The target is a phosphoesterase from Eubacteriaceae: MASMKRIGVVSDSHGNIMNLQNAVLAMGEVDAIFHLGDYVRDAKKINVWSKVPVYWIRGNCDMGDSEGVELAKIKIAGKTIMACHGHLFGVKQDLAPLLCRGMEEKVDAVLFGHTHHTFIGEEEGILLLNPGALIGGHYSDAPSYAIVTIDRDEIAGEIHSLNQ

The starting binder is a nanobody: QVQLVESGGGLVQPGGRLRLSCAASGFTISLYLMQWYRQSPGTERELVAAIQPLSDSTDYGDSVKGRFTISRDNAKTTVYLEMNSLKPEDTATYYCSARDPDDRYWGRGTQVTVSS

Co-folded model of the target and the binder:
Amino acid sequence: MASMKRIGVVSDSHGNIMNLQNAVLAMGEVDAIFHLGDYVRDAKKINVWSKVPVYWIRGNCDMGDSEGVELAKIKIAGKTIMACHGHLFGVKQDLAPLLCRGMEEKVDAVLFGHTHHTFIGEEEGILLLNPGALIGGHYSDAPSYAIVTIDRDEIAGEIHSLNQ
Amino acid sequence: QVQLVESGGGLVQPGGRLRLSCAASGFTISLYLMQWYRQSPGTERELVAAIQPLSDSTDYGDSVKGRFTISRDNAKTTVYLEMNSLKPEDTATYYCSARDPDDRYWGRGTQVTVSS
Repeated sequence: MASMKRIGVVSDSHGNIMNLQNAVLAMGEVDAIFHLGDYVRDAKKINVWSKVPVYWIRGNCDMGDSEGVELAKIKIAGKTIMACHGHLFGVKQDLAPLLCRGMEEKVDAVLFGHTHHTFIGEEEGILLLNPGALIGGHYSDAPSYAIVTIDRDEIAGEIHSLNQ
Repeated sequence: QVQLVESGGGLVQPGGRLRLSCAASGFTISLYLMQWYRQSPGTERELVAAIQPLSDSTDYGDSVKGRFTISRDNAKTTVYLEMNSLKPEDTATYYCSARDPDDRYWGRGTQVTVSS
């Protein structure tokens, strides 16, 4: 009866289309993909490799771009997911403002990027998840993506690295 | 309840133009991947055009790129397909589709016939 949903999450590709492609292919079959910004225009390429809905979020480097939104709230399989890039909430300094916004919006999960570092945690019944960045190179972590799984009344996240 | 109703199909000569409409009800179309598919007898349904949720980003099948344009009007809850420079191989039943992570909906289709 209840079907499991798998949601792909990528962020901060900064024009690295090869890493974006590798992430989309590596995540396998998913029901949707969130691209959390920097650059929102990179998300356009995802439909070459996957035919699922792609939710486009604008990052701090996407100022002036008319594509995507700064904050999205999407209901999937009875769970509410809030997605943003994070720069407007000061996520490099403190996650409390982002968590407070998630509590106000009564969400089950908050997806964010911007820091180029992976994160997964739960506070106040809210999953907080940063998939890390796809840009690679001199940035601190290996290129990575995340999978959010919704199965019955459970929502969980997993981080996956592209560099083996 | 979600409903998709296509209109605007018909008989047109090669080189002609048509505008298809997909009137949607029961949902917020900006939250859905809206697509046009087509199917000719003896073939599988093929993607013609798509417009992504929460953006104006579009994508097209190779055979229609440059000739067809998908758009949406959120206030009218309607998706359009502008078809220019029509060819006999564009003859098909055209279907509107709405997809989110949970569900996929189809319209009943509208026939486009391109013939001399």

The site centres on the target's V54–W56 strand and the loop before it, flanked by a helix bearing K44 and N47 and a strand bearing I74 and I76. The nanobody's CDR2 loop lies along the central strand, CDR1 touches target P53, and CDR3 reaches toward target I76. Numbering is sequential along each chain and follows no antibody scheme. All structures and binding outcomes here are computed predictions, not measurements.

Round 1 brings D56→G + S57→P + R99→L, which is predicted to be highly beneficial for binding. Binder positions 56 and 57 give up backbone hydrogen bonds to target E67, and P57 rests against target K44 and W56. L99 loses arginine's hydrogen bond to the target K51 backbone but stays on target P53, while binder L31 gains contact with target I74. Glycine and proline may suit the CDR2 turn, though no substitution can be credited alone. This becomes the working design.

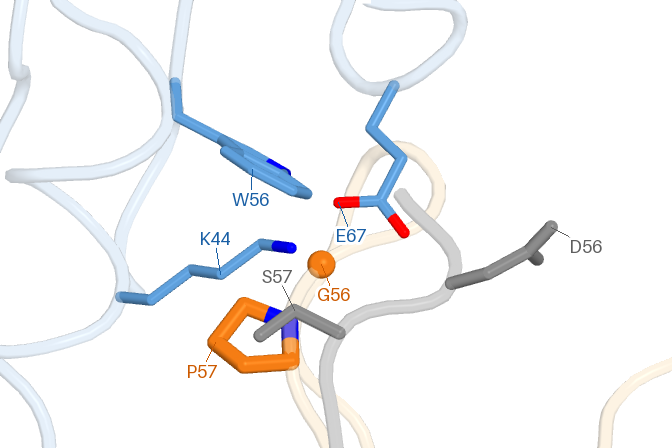
S57→P and D56→G beside target K44, W56 and E67, with old side chains gray, new ones orange and target residues blue. In every panel, a dashed line is a polar contact in that particular model; the description keeps to bonds found in a majority of the models.

In round 2, as a result of Q52→K + P101→G, much predicted affinity is lost. Binder Q52 normally hydrogen-bonds to target N47 and the backbone of V52 and V54, while P101 nestles among target D31, A32, Y55 and I76. Lysine cannot accept hydrogen bonds as an amide does, and glycine has no ring to pack. Either could matter, but the variant cannot be placed reliably and is dropped.

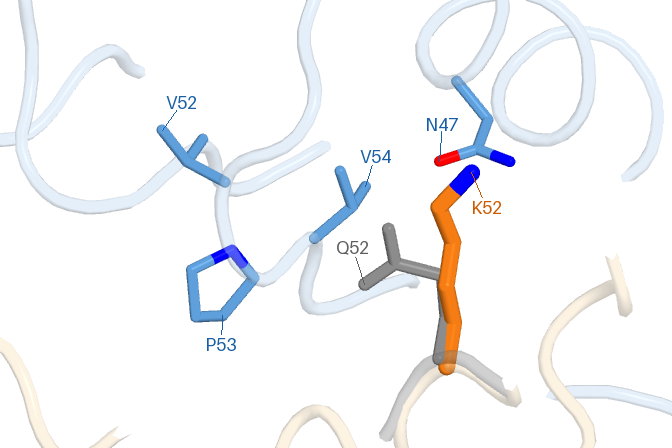
Q52→K laid onto the earlier pose, near target N47, V52 and V54.

Benchmarked against the working design, round 3's S55→W + T58→V + L99→A ranks far lower for predicted binding. Binder W55 reaches target V69, but V58 loses a faint contact with target N47, A99 only grazes target P53, and L31 leaves target I74. The new contact apparently cannot repay the lost packing.

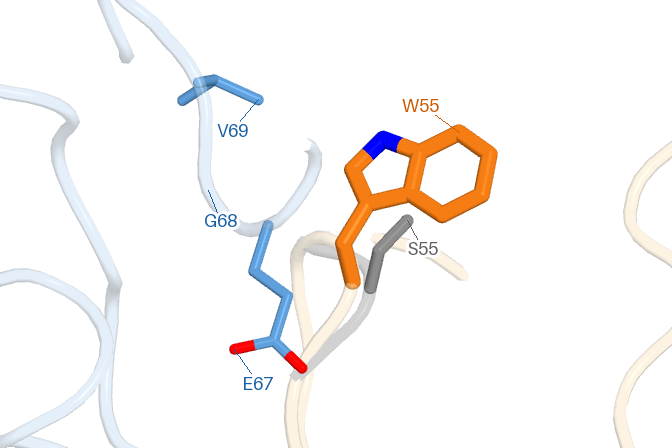
S55→W beside target E67, G68 and V69.

Round 4 evaluates L31→F + L33→I + L54→N, and the computed call is strongly unfavorable. In the working design, L31 touches target I74, L33 touches target P53, and L54 covers target Y55, W56 and V69. No trustworthy pose emerges, although polar asparagine seems a poor match for that largely nonpolar patch.

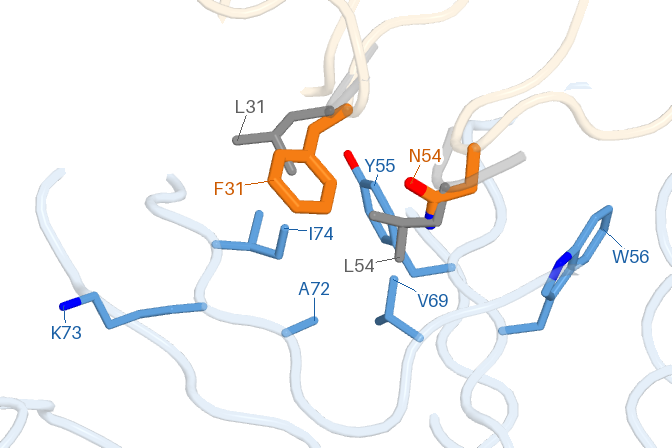
L54→N and L31→F with target Y55, W56, V69 and I74.

Introduced in round 5, G56→W + L99→I + D100→F is a major setback for predicted binding. Binder G56 only skims target W56, and D100 skims target P53 and Y55. Light contact need not mean room for an aromatic ring, but with the variant's placement uncertain, crowding remains a guess.

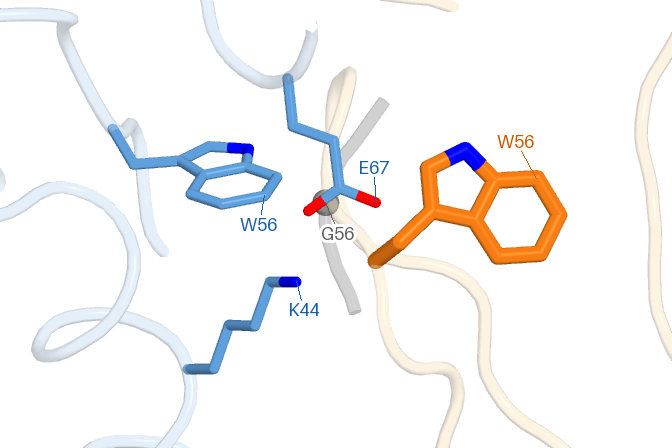
G56→W laid onto the earlier pose, near target K44, W56 and E67.

With round 6's Q52→Y + P53→L + D102→Q, the binder is expected to bind far less avidly than the working design. The substitutions replace Q52's hydrogen-bonding amide, a proline lying along target P53–Y55, and an aspartate bonded to the target A77 backbone. The new contacts are unresolved; larger side chains may not fit these close arrangements.

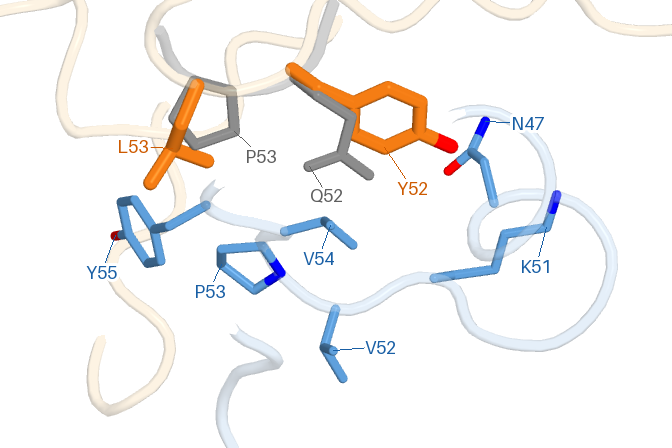
Q52→Y and P53→L laid onto the earlier pose, near target N47 and K51–Y55.

In round 7, L33→Y + L99→P + D100→L is modelled as highly detrimental to binding. Binder L33 and L99 both lean on target P53. Tyrosine could crowd that meeting point and proline could bend CDR3, but there is no dependable pose to check.

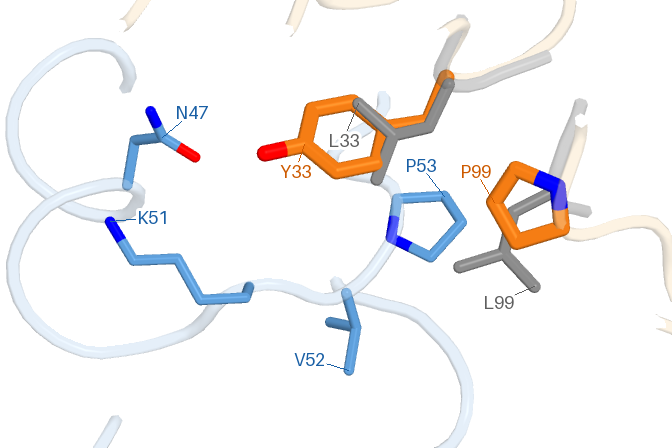
L33→Y and L99→P laid onto the earlier pose, near target K51, V52 and P53.

As a result of L31→W + P101→I in round 8, predicted affinity falls steeply. Besides packing, binder L31 and P101 make backbone hydrogen bonds to target Y55 and K5, respectively. Bulkier replacements might push those backbones out of reach, though the variant's geometry is uncertain.

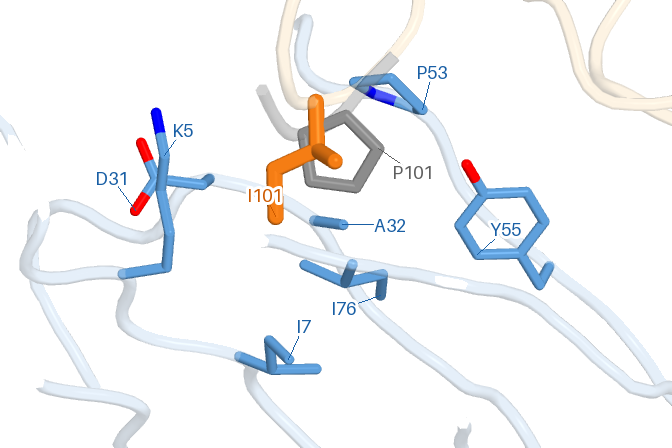
P101→I among target K5, D31, A32, Y55 and I76.

Against the working design, round 9's L99→W + P101→Y ranks far lower for computed binding. Large aromatics replace the leucine on target P53 and the proline beside target A32 and Y55, and no reliable placement results. CDR3 may have little spare room here.

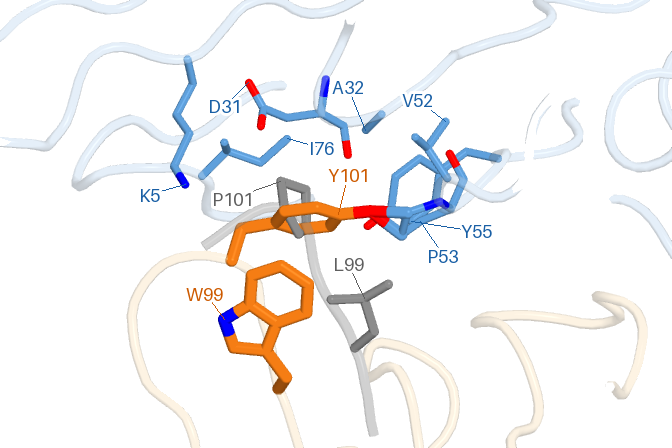
P101→Y and L99→W with target A32, P53, Y55 and I76.

Round 10 evaluates L33→Q + S55→L + G56→T, and the prediction is strongly unfavorable. A polar amide replaces a leucine that touches target P53, and small CDR2 residues near target W56 grow larger. Lost hydrophobic contact or a strained turn could be responsible; the modelled complex is too doubtful to say.

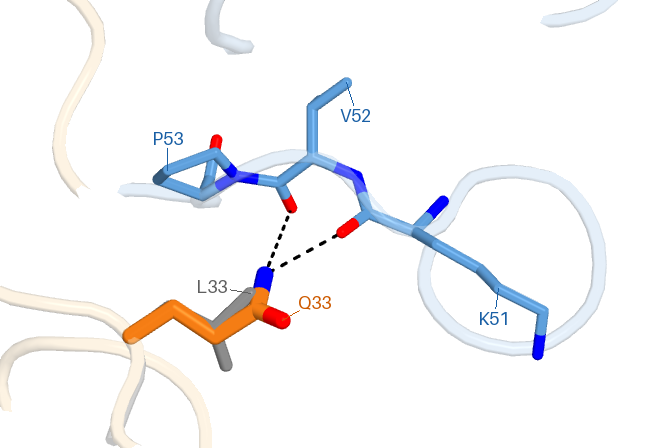
L33→Q beside target K51, V52 and P53.

Introduced in round 11, G56→E + D59→L + P101→L is a large setback for modelled binding. Leucine cannot keep binder D59's salt bridge to target K51, glutamate may bring negative charge near target E67, and the P101 ring is removed again. Where the new residues settle is unclear.

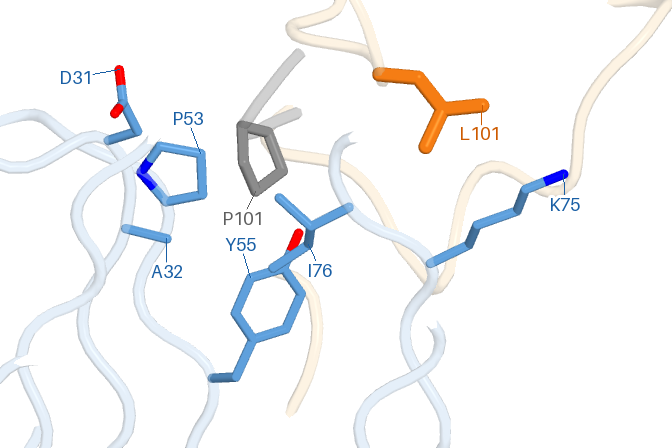
P101→L laid onto the earlier pose, near target D31, A32, Y55 and I76.

Round 12's binder, with S55→D + P101→T + D102→N, is expected to bind much less avidly than the working design. It alters the CDR3 tip that meets target K5, I76 and A77, and yields no credible pose. Small, polar, aliphatic and aromatic replacements for P101 have now all fared badly. This suggests that proline's shape matters, although each came with other substitutions.

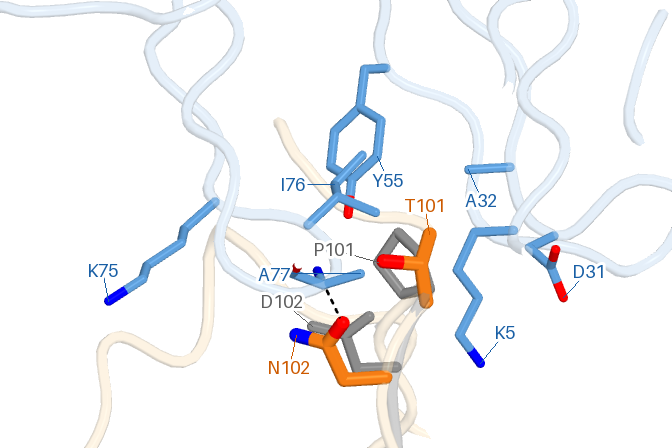
P101→T and D102→N with target K5, Y55, I76 and A77.

For predicted binding, round 13's P53→I + S55→G + D59→G is roughly neutral. Binder I53 still lies against target V54 and Y55, but the backbone bond to target W56 disappears, as do the salt bridge to target K51, Q52's bond to target N47, and L31's hold on target Y55 and I74. In exchange, binder L33 gains target K51 and V52, and Q35 bonds to the target S50 backbone. These gains may offset the losses. The working design remains that of round 1.

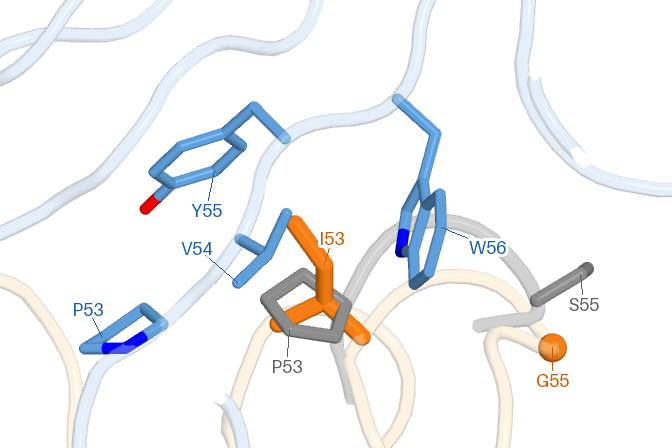
P53→I and S55→G along target P53–W56.

As a result of L31→I + L33→V + D102→I in round 14, much computed affinity is lost. Isoleucine and valine branch closer to the backbone than leucine and may fit target I74 and P53 less well, while the I102 side chain cannot hydrogen-bond to target A77. Without a reliable structure, both explanations are tentative.

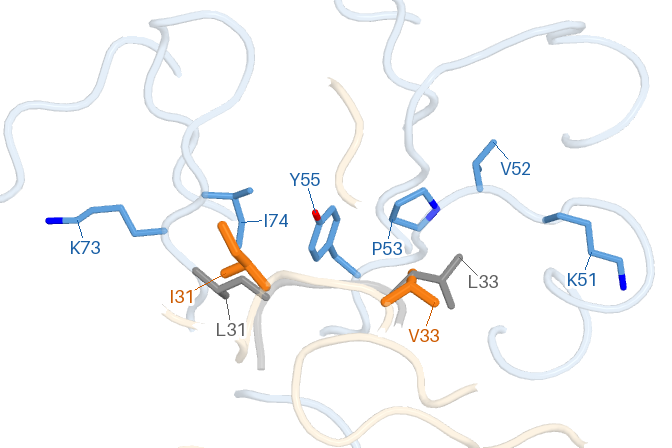
L31→I and L33→V with target P53, Y55 and I74.

Benchmarked against the working design, round 15's S30→R + S55→Q ranks higher for predicted binding. Binder S30 has no lasting contact, whereas R30 brushes target V69 and L71; Q55, like serine, only grazes target W56. These light touches explain little, but binder L31 now also presses on target Y55, and Q52 on target P53, suggesting closer seating. Both substitutions are carried forward.

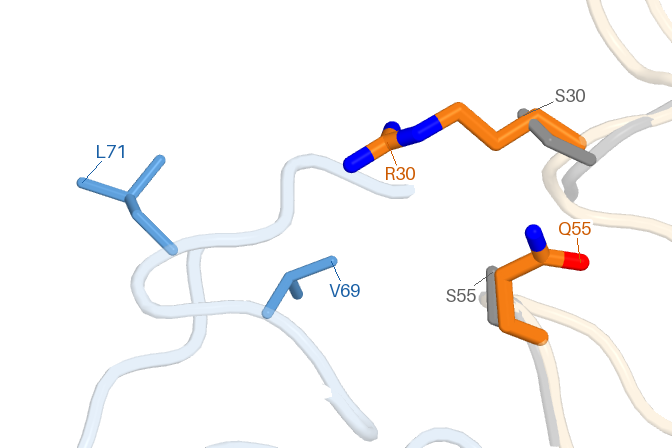
S55→Q and S30→R with target V69 and L71.

Round 16 evaluates L54→F + Q55→S + D100→S, and the computed call is favorable. Binder F54 keeps leucine's packing with target Y55 and V69 and adds packing with target W56, though the backbone bond there is lost. An aromatic ring plausibly suits these aromatic neighbours, but its effect is not isolated. Binder S55, now restored, and S100 touch the target only lightly, while L33 gains target V52. This becomes the working design.

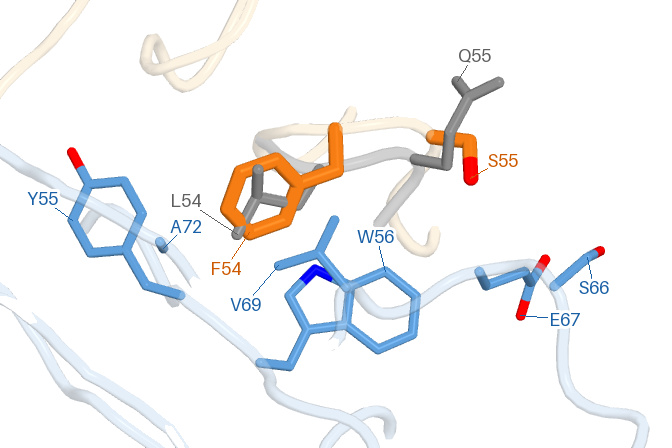
L54→F and Q55→S beside target Y55, W56, E67 and V69.

The best design overall carries S30→R + L54→F + D56→G + S57→P + R99→L + D100→S and is predicted to bind far better than the start: QVQLVESGGGLVQPGGRLRLSCAASGFTIRLYLMQWYRQSPGTERELVAAIQPFSGPTDYGDSVKGRFTISRDNAKTTVYLEMNSLKPEDTATYYCSALSPDDRYWGRGTQVTVSS

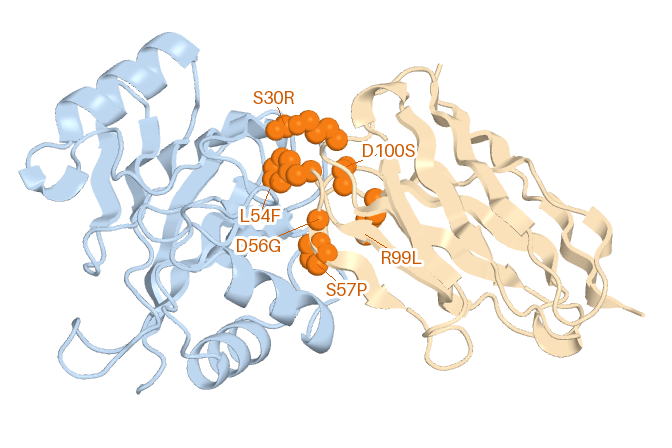
The final complex, with the target pale blue, the binder pale orange and side chains that differ from the start as orange spheres.

The predictions favor a binder that lays closely fitted nonpolar side chains around the target's P53–W56 stretch. That means leucine at 31 against target Y55 and I74, leucines at 33 and 99 around target P53, and phenylalanine at 54 over target Y55, W56 and V69. They also favor G56 and P57 in CDR2, proline at 101 beside target A32 and I76, and Q52 and D102 for hydrogen bonds to the target backbone. Binder position 55 accepts serine or glutamine, and binder P53 and the D59 salt bridge appear replaceable in at least one combination.

The predictions disfavor replacing binder P101 or Q52, reshaping the leucines at 31, 33 and 99, enlarging G56, or making position 54 polar. Because every round combines substitutions, each of these preferences is an inference from the overall pattern.